# Changing a nanobody against PQQ biosynthesis protein D

The target was bacterial pyrroloquinoline quinone (coenzyme PQQ) biosynthesis protein D.

Target sequence: MTASTQDLARPTLHRTFRLQWEASQQSWVLLYPEGMVTLNDSAAAILQRCDGSHTLDMLIDDLQAAFGVQGIAPEVHAFVKHAIERGWLV

Starting nanobody: EVQLVESGGGLVQPGGSLTLSCAASGSISSLNSVAWYRQAPGKKRELVAGISFVDRTNYADSVKGRFTISRDNAKNSVYLQMNSLRAEDTAVYYCAVISLITLLPSHWGQGTLVTVSS

This is the structural model for those sequences.
Amino acid sequence: MTASTQDLARPTLHRTFRLQWEASQQSWVLLYPEGMVTLNDSAAAILQRCDGSHTLDMLIDDLQAAFGVQGIAPEVHAFVKHAIERGWLV
Amino acid sequence: EVQLVESGGGLVQPGGSLTLSCAASGSISSLNSVAWYRQAPGKKRELVAGISFVDRTNYADSVKGRFTISRDNAKNSVYLQMNSLRAEDTAVYYCAVISLITLLPSHWGQGTLVTVSS
């Protein structure tokens, strides 16, 4: 049974995209064959952990520990849902 | 629900200093970027300074070198230190949470007035 894009257990950046720091723009970008998307720091931090090794709960815990932040679950869920809908995550 | 409360505005002489504070309730202190905007009478609201959750900052050219944005996660607050104030800095100052998705302000405070006058 194929799970919907909204049900991914361990989200992973789709292989057509590459996450990269662009010194000329001083930002993280998401590269794909026909262009790139400029990312803010929060989006980049989430996507860096979307490597197939994290459930959303693990990703949230890791971000909270790494940056000393709390209460981020709603924003992480919303962003991941958005990224799945855009085809960035599988 | 996110709520933002600005404080620290007031009347100040040219060349003076003020510190604005933006206190947040709820989840806004964590993953979202926070920015200060200002709106002078008859003008559009403009970006003044921003800070990301990893403390990377940006500034409008008109305030660079004079204003400093900072964050205190323990107090769930963001600050704007304003030095060398000029009459053109007179405005209502608003803090805002920047949406991760749209990259635009999603929540605003009610604002604090800064008046720079002799």

All structures and binding outcomes here were predicted by computer, not measured.

## Round 1: serine 30 to asparagine, leucine 31 to tyrosine, arginine 56 to lysine

In the binder's first binding loop, CDR1, Ser30 touched target Val69. Leu31 lay against target Ser42, Ile46 and Ile72, with a backbone hydrogen bond to Ser42. In CDR2, Arg56 rested on target Trp21 and formed a salt bridge with Asp41.

The variant was less likely to bind, by the model, and was dropped. It could not be placed reliably on the target. Tyrosine may have been too bulky for leucine's niche, though either accompanying change could have contributed.

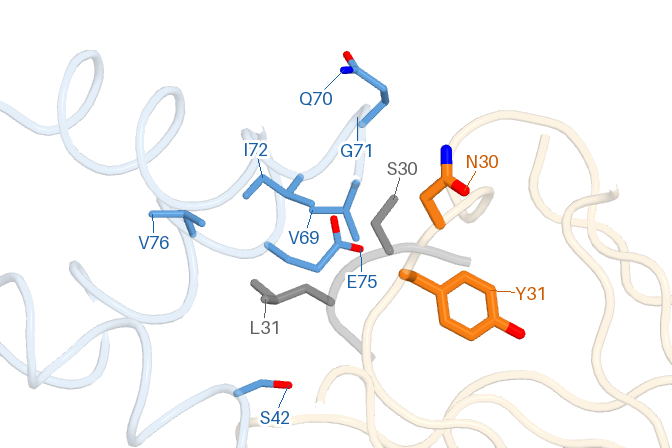
Leucine 31 to tyrosine and serine 30 to asparagine, overlaid on the earlier pose, with old side chains gray, new ones orange and target residues, including Ser42, Val69 and Ile72, blue. In every panel, a dashed line is a polar contact in that particular model; a bond that most other predictions lack is treated as absent in the text.

## Round 2: leucine 31 to histidine

This time binder Leu31, nestled against target Ser42, Ile46 and Ile72, changed alone.

The change was computed to be unfavorable, so leucine stayed. No dependable structure emerged, but a polar ring probably suited the target's greasy isoleucines less well than leucine did.

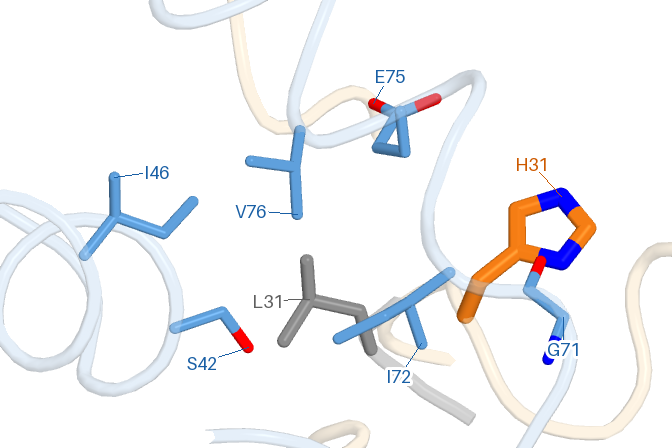
Leucine 31 to histidine, beside target Ser42, Ile46 and Ile72.

## Round 3: serine 99 to isoleucine, leucine 100 to tyrosine

In the binder's CDR3, Ser99 grazed target Asn40, while Leu100 leaned on target Ser42 and Glu75.

By the model, the pair made binding less likely, and neither change was kept. The new contacts were uncertain. Enlarging adjacent side chains may have crowded the loop against the target's helices.

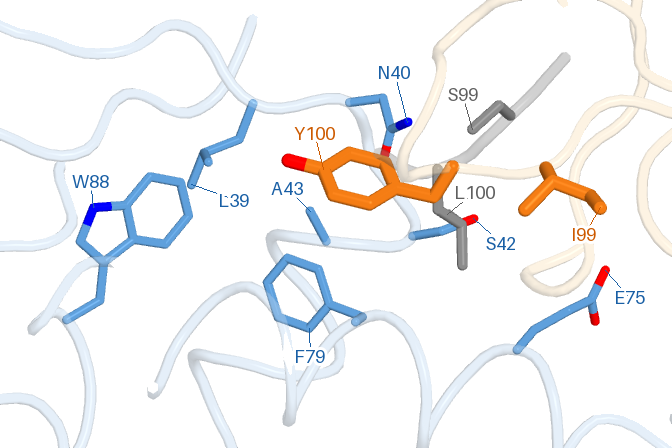
Leucine 100 to tyrosine and serine 99 to isoleucine, near target Asn40, Ser42 and Glu75.

## Round 4: valine 54 to leucine

Val54, in the binder's CDR2, touched target Asp41 and Phe67.

Predicted binding was about the same, and the starting nanobody remained the best design so far. Leucine's placement was unresolved, although the outcome suggested tolerance for a slightly larger hydrophobic residue.

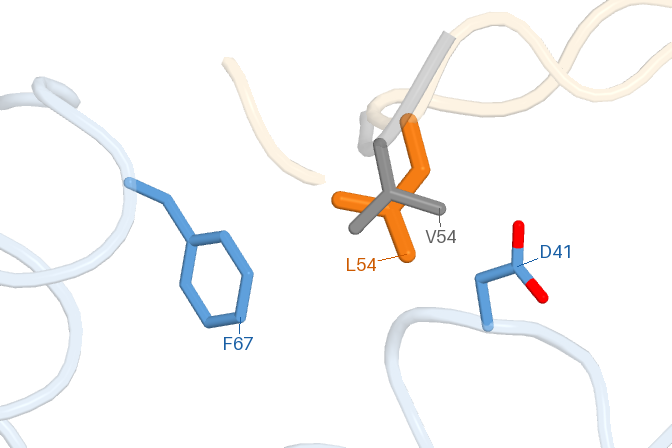
Valine 54 to leucine, with target Asp41 and Phe67.

## Round 5: serine 30 to proline, serine 33 to aspartate, phenylalanine 53 to histidine

Binder Ser30 touched target Val69, and Ser33, also in CDR1, had no consistent partner. In CDR2, Phe53 covered target Asp41, Ser42, Ala45 and Phe67.

Together the changes were computed to be favorable, giving a new best design so far. Pro30 reached target Ile72 as well as Val69, and Asp33 met target Asn40. His53 lost target Ala45 but added a hydrogen bond to Ser42. Proline may have stiffened the loop while supplying nonpolar surface, but no change could be credited individually.

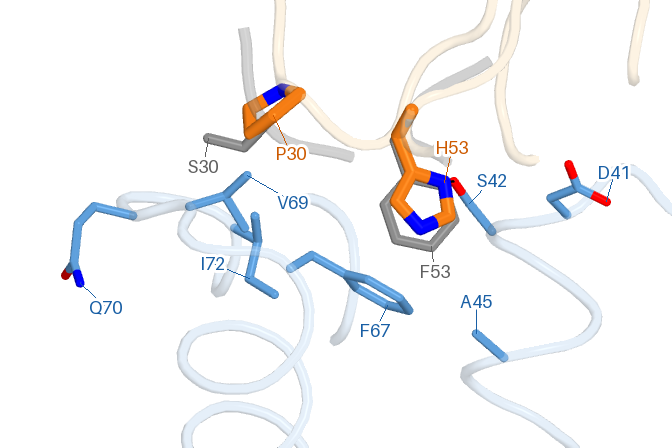
Phenylalanine 53 to histidine and serine 30 to proline, among target Ser42, Phe67, Val69 and Ile72.

## Round 6: serine 29 to arginine, aspartate 33 to glutamate, valine 54 to leucine

In the binder's CDR1, Ser29 lay against target Glu75 and Asp33 against target Asn40. Binder Val54 still touched target Asp41 and Phe67.

The model found binding about as likely as before, and the changes were set aside. Arg29 formed a salt bridge with target Glu75. Glu33 hydrogen-bonded to the backbone of target Asp41 but brought like charges close together. Leu54 kept only target Phe67, which binder Leu31 now touched too. The gains and the repulsion plausibly cancelled out.

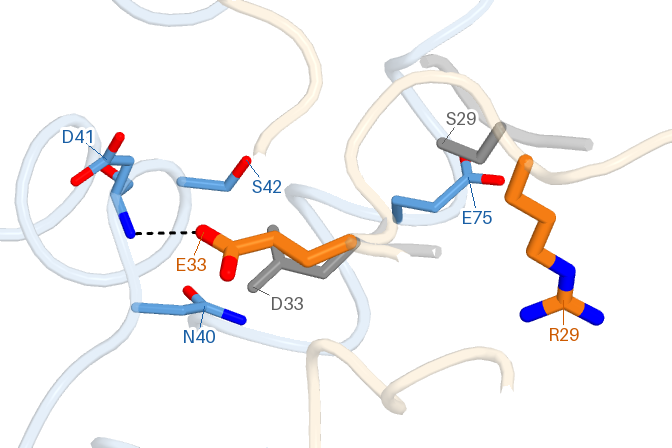
Aspartate 33 to glutamate and serine 29 to arginine, with target Asn40, Asp41 and Glu75.

## Round 7: serine 29 to tyrosine, aspartate 33 to lysine, leucine 100 to isoleucine

Binder Ser29 and Asp33 touched target Glu75 and Asn40, respectively. Binder Leu100 by now sat against target Ser42, Ala43 and Phe79.

This combination was computed to be strongly unfavorable and was discarded. With no trustworthy complex to inspect, the charge reversal at position 33 and the large ring at 29 were only suspects.

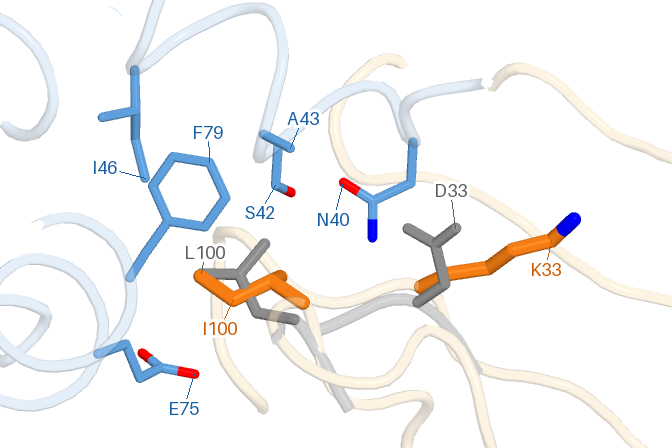
Leucine 100 to isoleucine and aspartate 33 to lysine, near target Asn40, Ala43 and Phe79.

## Round 8: serine 29 to arginine, leucine 31 to valine, leucine 100 to isoleucine

Binder Ser29 contacted target Glu75, and Leu100 contacted target Ser42, Ala43 and Phe79. Binder Leu31 spanned target Ser42 and Ile72, retaining its backbone hydrogen bond.

Binding became less likely, by the model, so the round 5 design stood. The variant's position was unclear, but valine may have been too short to fill leucine's place.

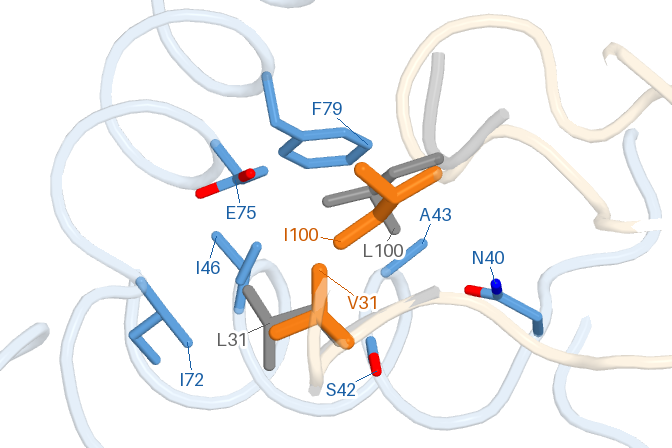
Leucine 100 to isoleucine and leucine 31 to valine, beside target Ser42, Ile72 and Phe79.

## Round 9: valine 54, arginine 56 and leucine 100 to isoleucine

Binder Val54 touched target Asp41 and Phe67, while Arg56 lay on target Trp21 and paired with the charge of Asp41. Binder Leu100 faced target Ser42, Ala43 and Phe79.

The resulting nanobody was more likely to bind, by the model, and became the best design so far. Ile54 retained target Phe67, Ile56 touched only target Asp41, and Ile100 kept leucine's partners. Binder Leu31 gained a backbone hydrogen bond to target Asn40 and contact with Phe67. Meanwhile, the salt bridge disappeared, as did hydrogen bonds from binder Ser52 and His53.

A subtly different seating may have outweighed those losses, though the contacts did not clearly explain the gain. Ile100 had also appeared in rounds 7 and 8, a reminder that a rejected combination can contain an acceptable change.

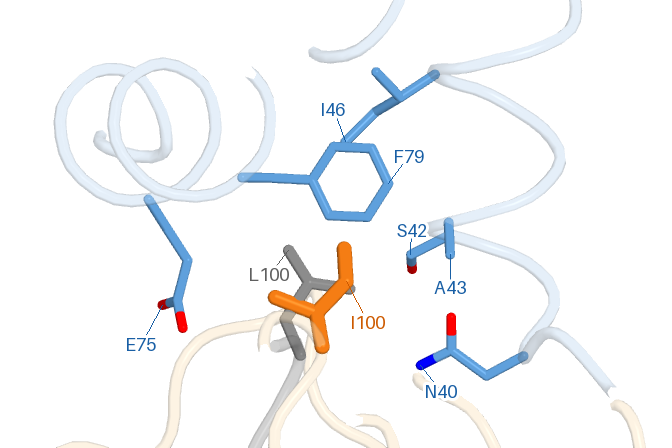
Leucine 100 to isoleucine, with target Ser42, Ala43 and Phe79.

## Round 10: leucine 103 to threonine

Leu103, in the binder's CDR3, rested against Leu39 in a target loop.

On its own, this change made binding far less likely, by the model, and leucine was retained. No reliable arrangement was found. The shorter, more polar threonine probably gave up a hydrophobic contact that helped anchor CDR3.

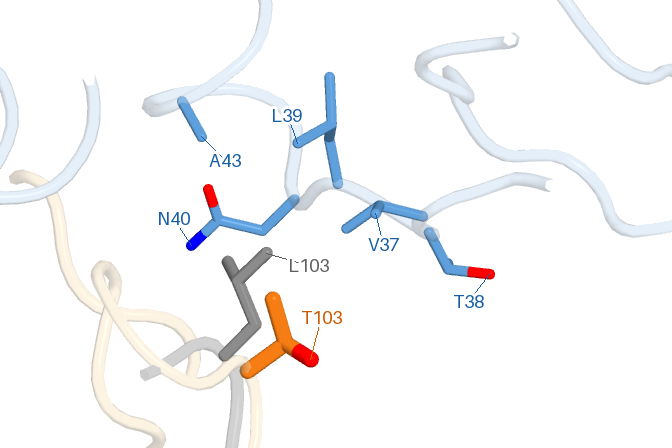
Leucine 103 to threonine, next to target Thr38, Leu39 and Asn40.

## Round 11: leucine 31 to asparagine, aspartate 33 to threonine, isoleucine 100 to phenylalanine

Binder Leu31 touched target Ser42, Phe67, Ile72 and Glu75, with backbone hydrogen bonds to Asn40 and Ser42. Binder Asp33 met target Asn40, and Ile100 met target Ser42, Ala43 and Phe79.

The set was computed to be highly unfavorable and was rejected. Its contacts could not be established. Asparagine may have been too polar for the niche at 31, or phenylalanine too large at 100.

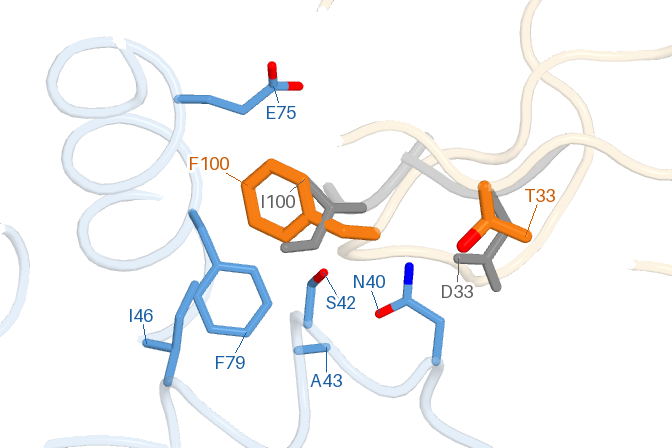
Isoleucine 100 to phenylalanine and aspartate 33 to threonine, overlaid on the earlier pose near target Asn40, Ala43 and Phe79.

## Round 12: asparagine 32 to threonine, isoleucine 100 to valine, threonine 102 to tryptophan

Binder Asn32 and Thr102 only brushed target Glu75 and Arg86, respectively. Ile100 sat against target Ser42, Ala43 and Phe79.

The model rated binding much less likely, and nothing was carried forward. The bound geometry was uncertain. Valine could have left a gap, or the peripheral changes could have disturbed the shapes of their loops.

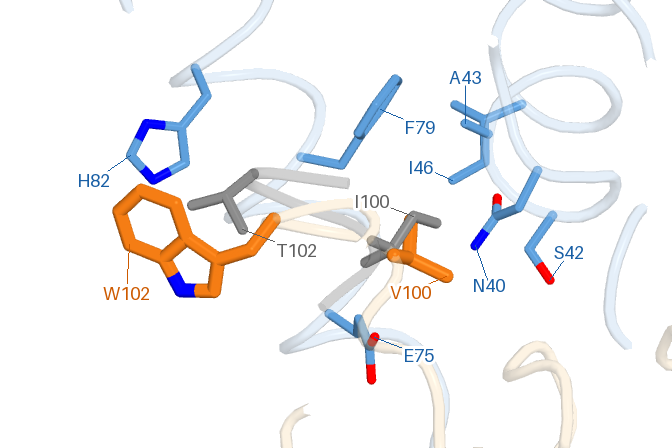
Isoleucine 100 to valine and threonine 102 to tryptophan, with target Ala43, Phe79 and His82.

## Round 13: serine 29 to arginine, serine 52 to arginine, isoleucine 101 to valine

Binder Ser29 hydrogen-bonded to target Glu75, and Ser52 in CDR2 skimmed target Asp41. In CDR3, Ile101 touched target Ala78 and His82, with a backbone hydrogen bond to Arg86.

Computed to be very unfavorable, these changes were abandoned. No convincing complex resulted. Although both arginines were introduced near target acids, a long side chain may not have fitted at position 52.

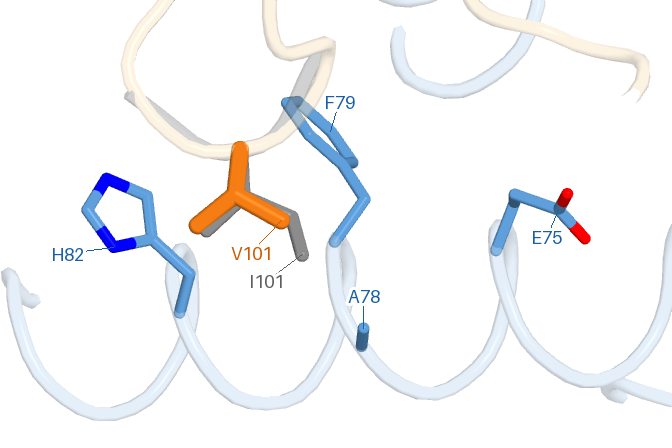
Isoleucine 101 to valine, beside target Ala78 and His82.

## Round 14: serine 29 to phenylalanine, serine 52 to glycine, isoleucine 101 to valine

The same binder residues changed again: Ser29 beside target Glu75, Ser52 near target Asp41, and Ile101 against target Ala78, His82 and Arg86.

This version was less likely to bind, by the model, leaving the round 9 design in place. Phe29 found no stable partner, Gly52 stayed marginal, and Val101 kept its packing but lost the bond to target Arg86. Binder Ile54 gained contact with target Asp41, but binder Asp33 also approached that acid. Lost hydrogen bonds and charge repulsion could both have contributed.

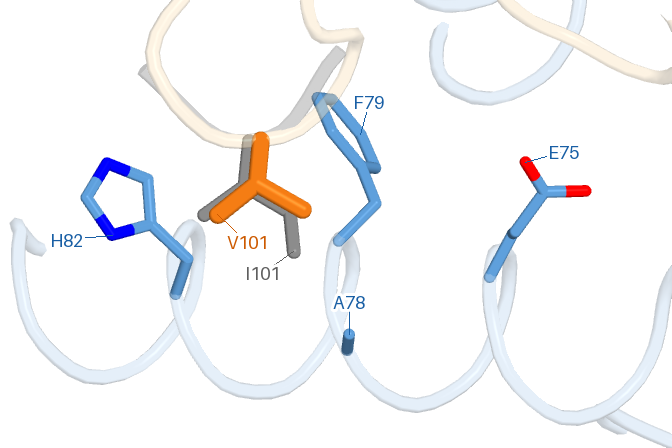
Isoleucine 101 to valine, among target Ala78, Phe79 and His82.

## Round 15: serine 29 to histidine, leucine 31 to isoleucine, histidine 53 to phenylalanine

Binder Ser29 bonded to target Glu75, and His53 touched target Phe67. Binder Leu31 lay among target Ser42, Phe67, Ile72 and Glu75, with its backbone bonds intact.

The computed effect was sharply unfavorable, and the variant was dropped without a credible binding position. Isoleucine branches closer to the backbone than leucine, so shape may have mattered at 31, although this round did not isolate it.

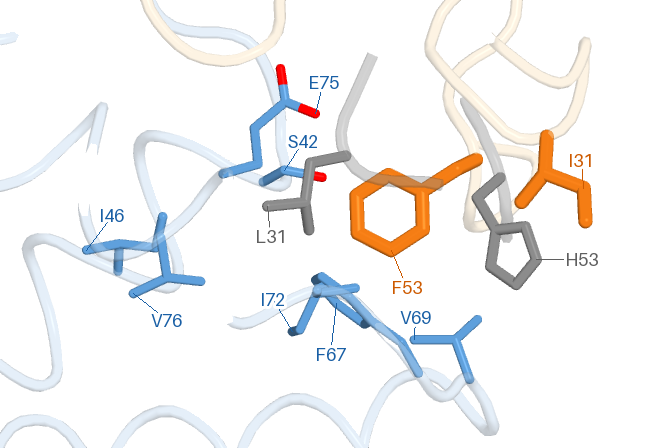
Leucine 31 to isoleucine and histidine 53 to phenylalanine, overlaid on the earlier pose beside target Ser42, Phe67 and Ile72.

## Round 16: serine 52 to arginine, isoleucine 101 to tryptophan

Binder Ser52 lightly touched target Asp41. Ile101 rested on target Ala78 and His82 and had its backbone bond to Arg86.

By the model, this nanobody was far less likely to bind, so both changes were discarded. Its contacts remained unknown. Arginine at 52 had again accompanied a steep decline, but tryptophan might equally have crowded the target helix.

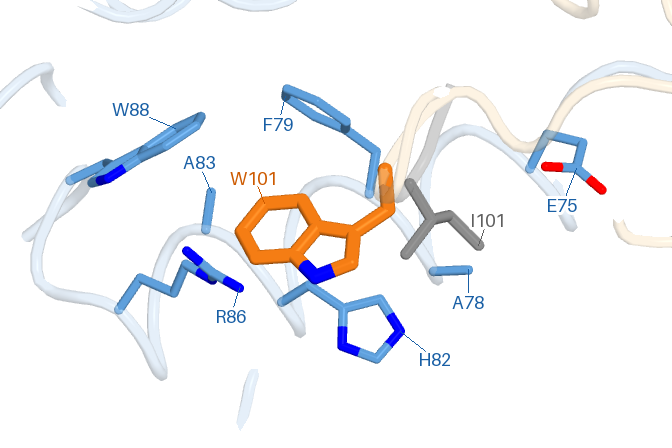
Isoleucine 101 to tryptophan, near target Ala78, His82 and Arg86.

## Round 17: serine 29 to arginine, leucine 31 to proline, isoleucine 54 to proline

Binder Ser29 bonded to target Glu75, and Ile54 touched target Phe67. Besides its packing, binder Leu31 made backbone hydrogen bonds to target Asn40 and Ser42.

The changes were computed to be severely unfavorable and were not kept. The model settled on no clear complex. Proline restricts the backbone and lacks an amide hydrogen, so it may have distorted either loop or disrupted the bonding at 31.

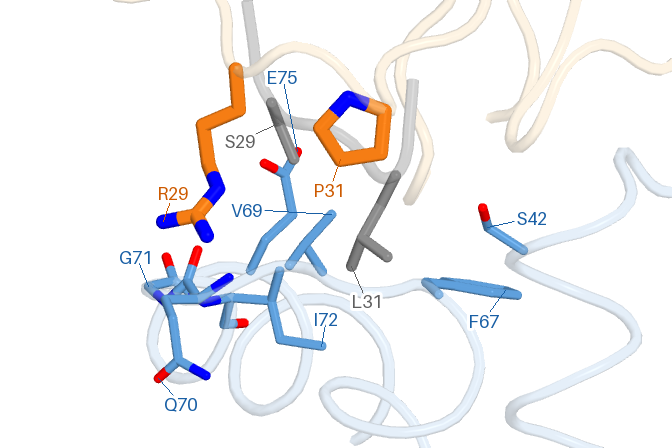
Leucine 31 to proline and serine 29 to arginine, overlaid on the earlier pose with target Ser42, Ile72 and Glu75.

## Round 18: histidine 53 to leucine, isoleucine 56 to arginine

In the binder's CDR2, His53 touched only target Phe67, and Ile56 only target Asp41.

The pair made binding more likely, by the model, and entered the best design so far. Leu53 lay against target Ser42 and Phe67, while the restored Arg56 recovered target Trp21 and the salt bridge with Asp41. That aspartate also regained a hydrogen bond from binder Ser52 and contact with binder Ile54.

Elsewhere, binder Ser29 lost its hydrogen bond, Leu31 lost target Phe67, and Ile101 lost target Ala78. Fuller engagement of target Asp41 plausibly outweighed these losses, but the two changes were not tested separately.

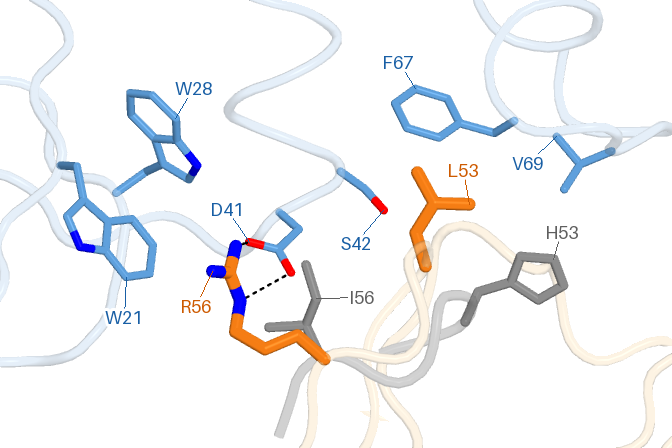
Histidine 53 to leucine and isoleucine 56 to arginine, with target Trp21, Asp41, Ser42 and Phe67.

## Round 19: isoleucine 98 to leucine

Ile98, in the binder's CDR3, had no lasting contact with the target.

The change was computed to be favorable and was kept. Leu98 had no steady partner either, so the contacts did not explain the result. It may have helped support the loop's shape.

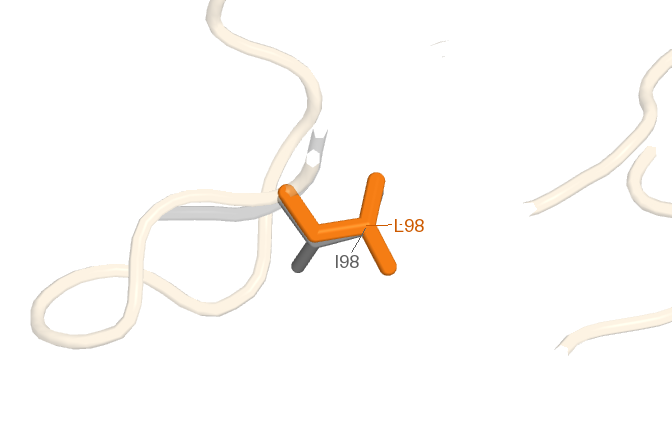
Isoleucine 98 to leucine, with no target residue close enough to draw.

## The best design overall

The round 19 design was the best overall and was far more likely to bind, by the model, than the starting nanobody. It carried Pro30, Asp33, Leu53, Ile54, Leu98 and Ile100 as new residues, numbered sequentially along the chain rather than by an antibody scheme.

Final nanobody: EVQLVESGGGLVQPGGSLTLSCAASGSISPLNDVAWYRQAPGKKRELVAGISLIDRTNYADSVKGRFTISRDNAKNSVYLQMNSLRAEDTAVYYCAVLSIITLLPSHWGQGTLVTVSS

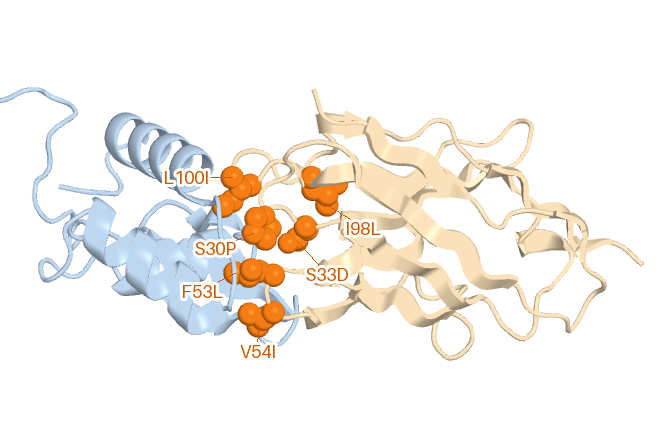
The whole final complex, with the target pale blue, the binder pale orange and side chains that differ from the start as orange spheres.

## What this target wants from a binder

The predictions favored medium-sized aliphatic side chains arranged around polar contacts to target Asn40, Asp41 and Ser42. Single changes gave the clearest support for leucine at binder position 31, against target Ser42 and Ile72, at 103, against target Leu39, and at 98, outside the direct interface.

Evidence from combinations favored binder Pro30 on target Val69 and Ile72, and binder Leu53 and Ile54 on target Phe67. In CDR3, the preferred design placed Ile100 on target Ala43 and Phe79, and Ile101 on target His82. Its polar contacts joined binder Asp33 to target Asn40, binder Ser52 and Arg56 to target Asp41, and binder Leu31, through backbone hydrogen bonds, to target Asn40 and Ser42.

The predictions disfavored polar replacements at binder positions 31 and 103, and every variant that replaced Leu31 fared worse. Aromatic rings at 29, 100 or 101, arginine at 52 and lysine at 33 also looked worth avoiding, though these were only ever tried alongside other changes.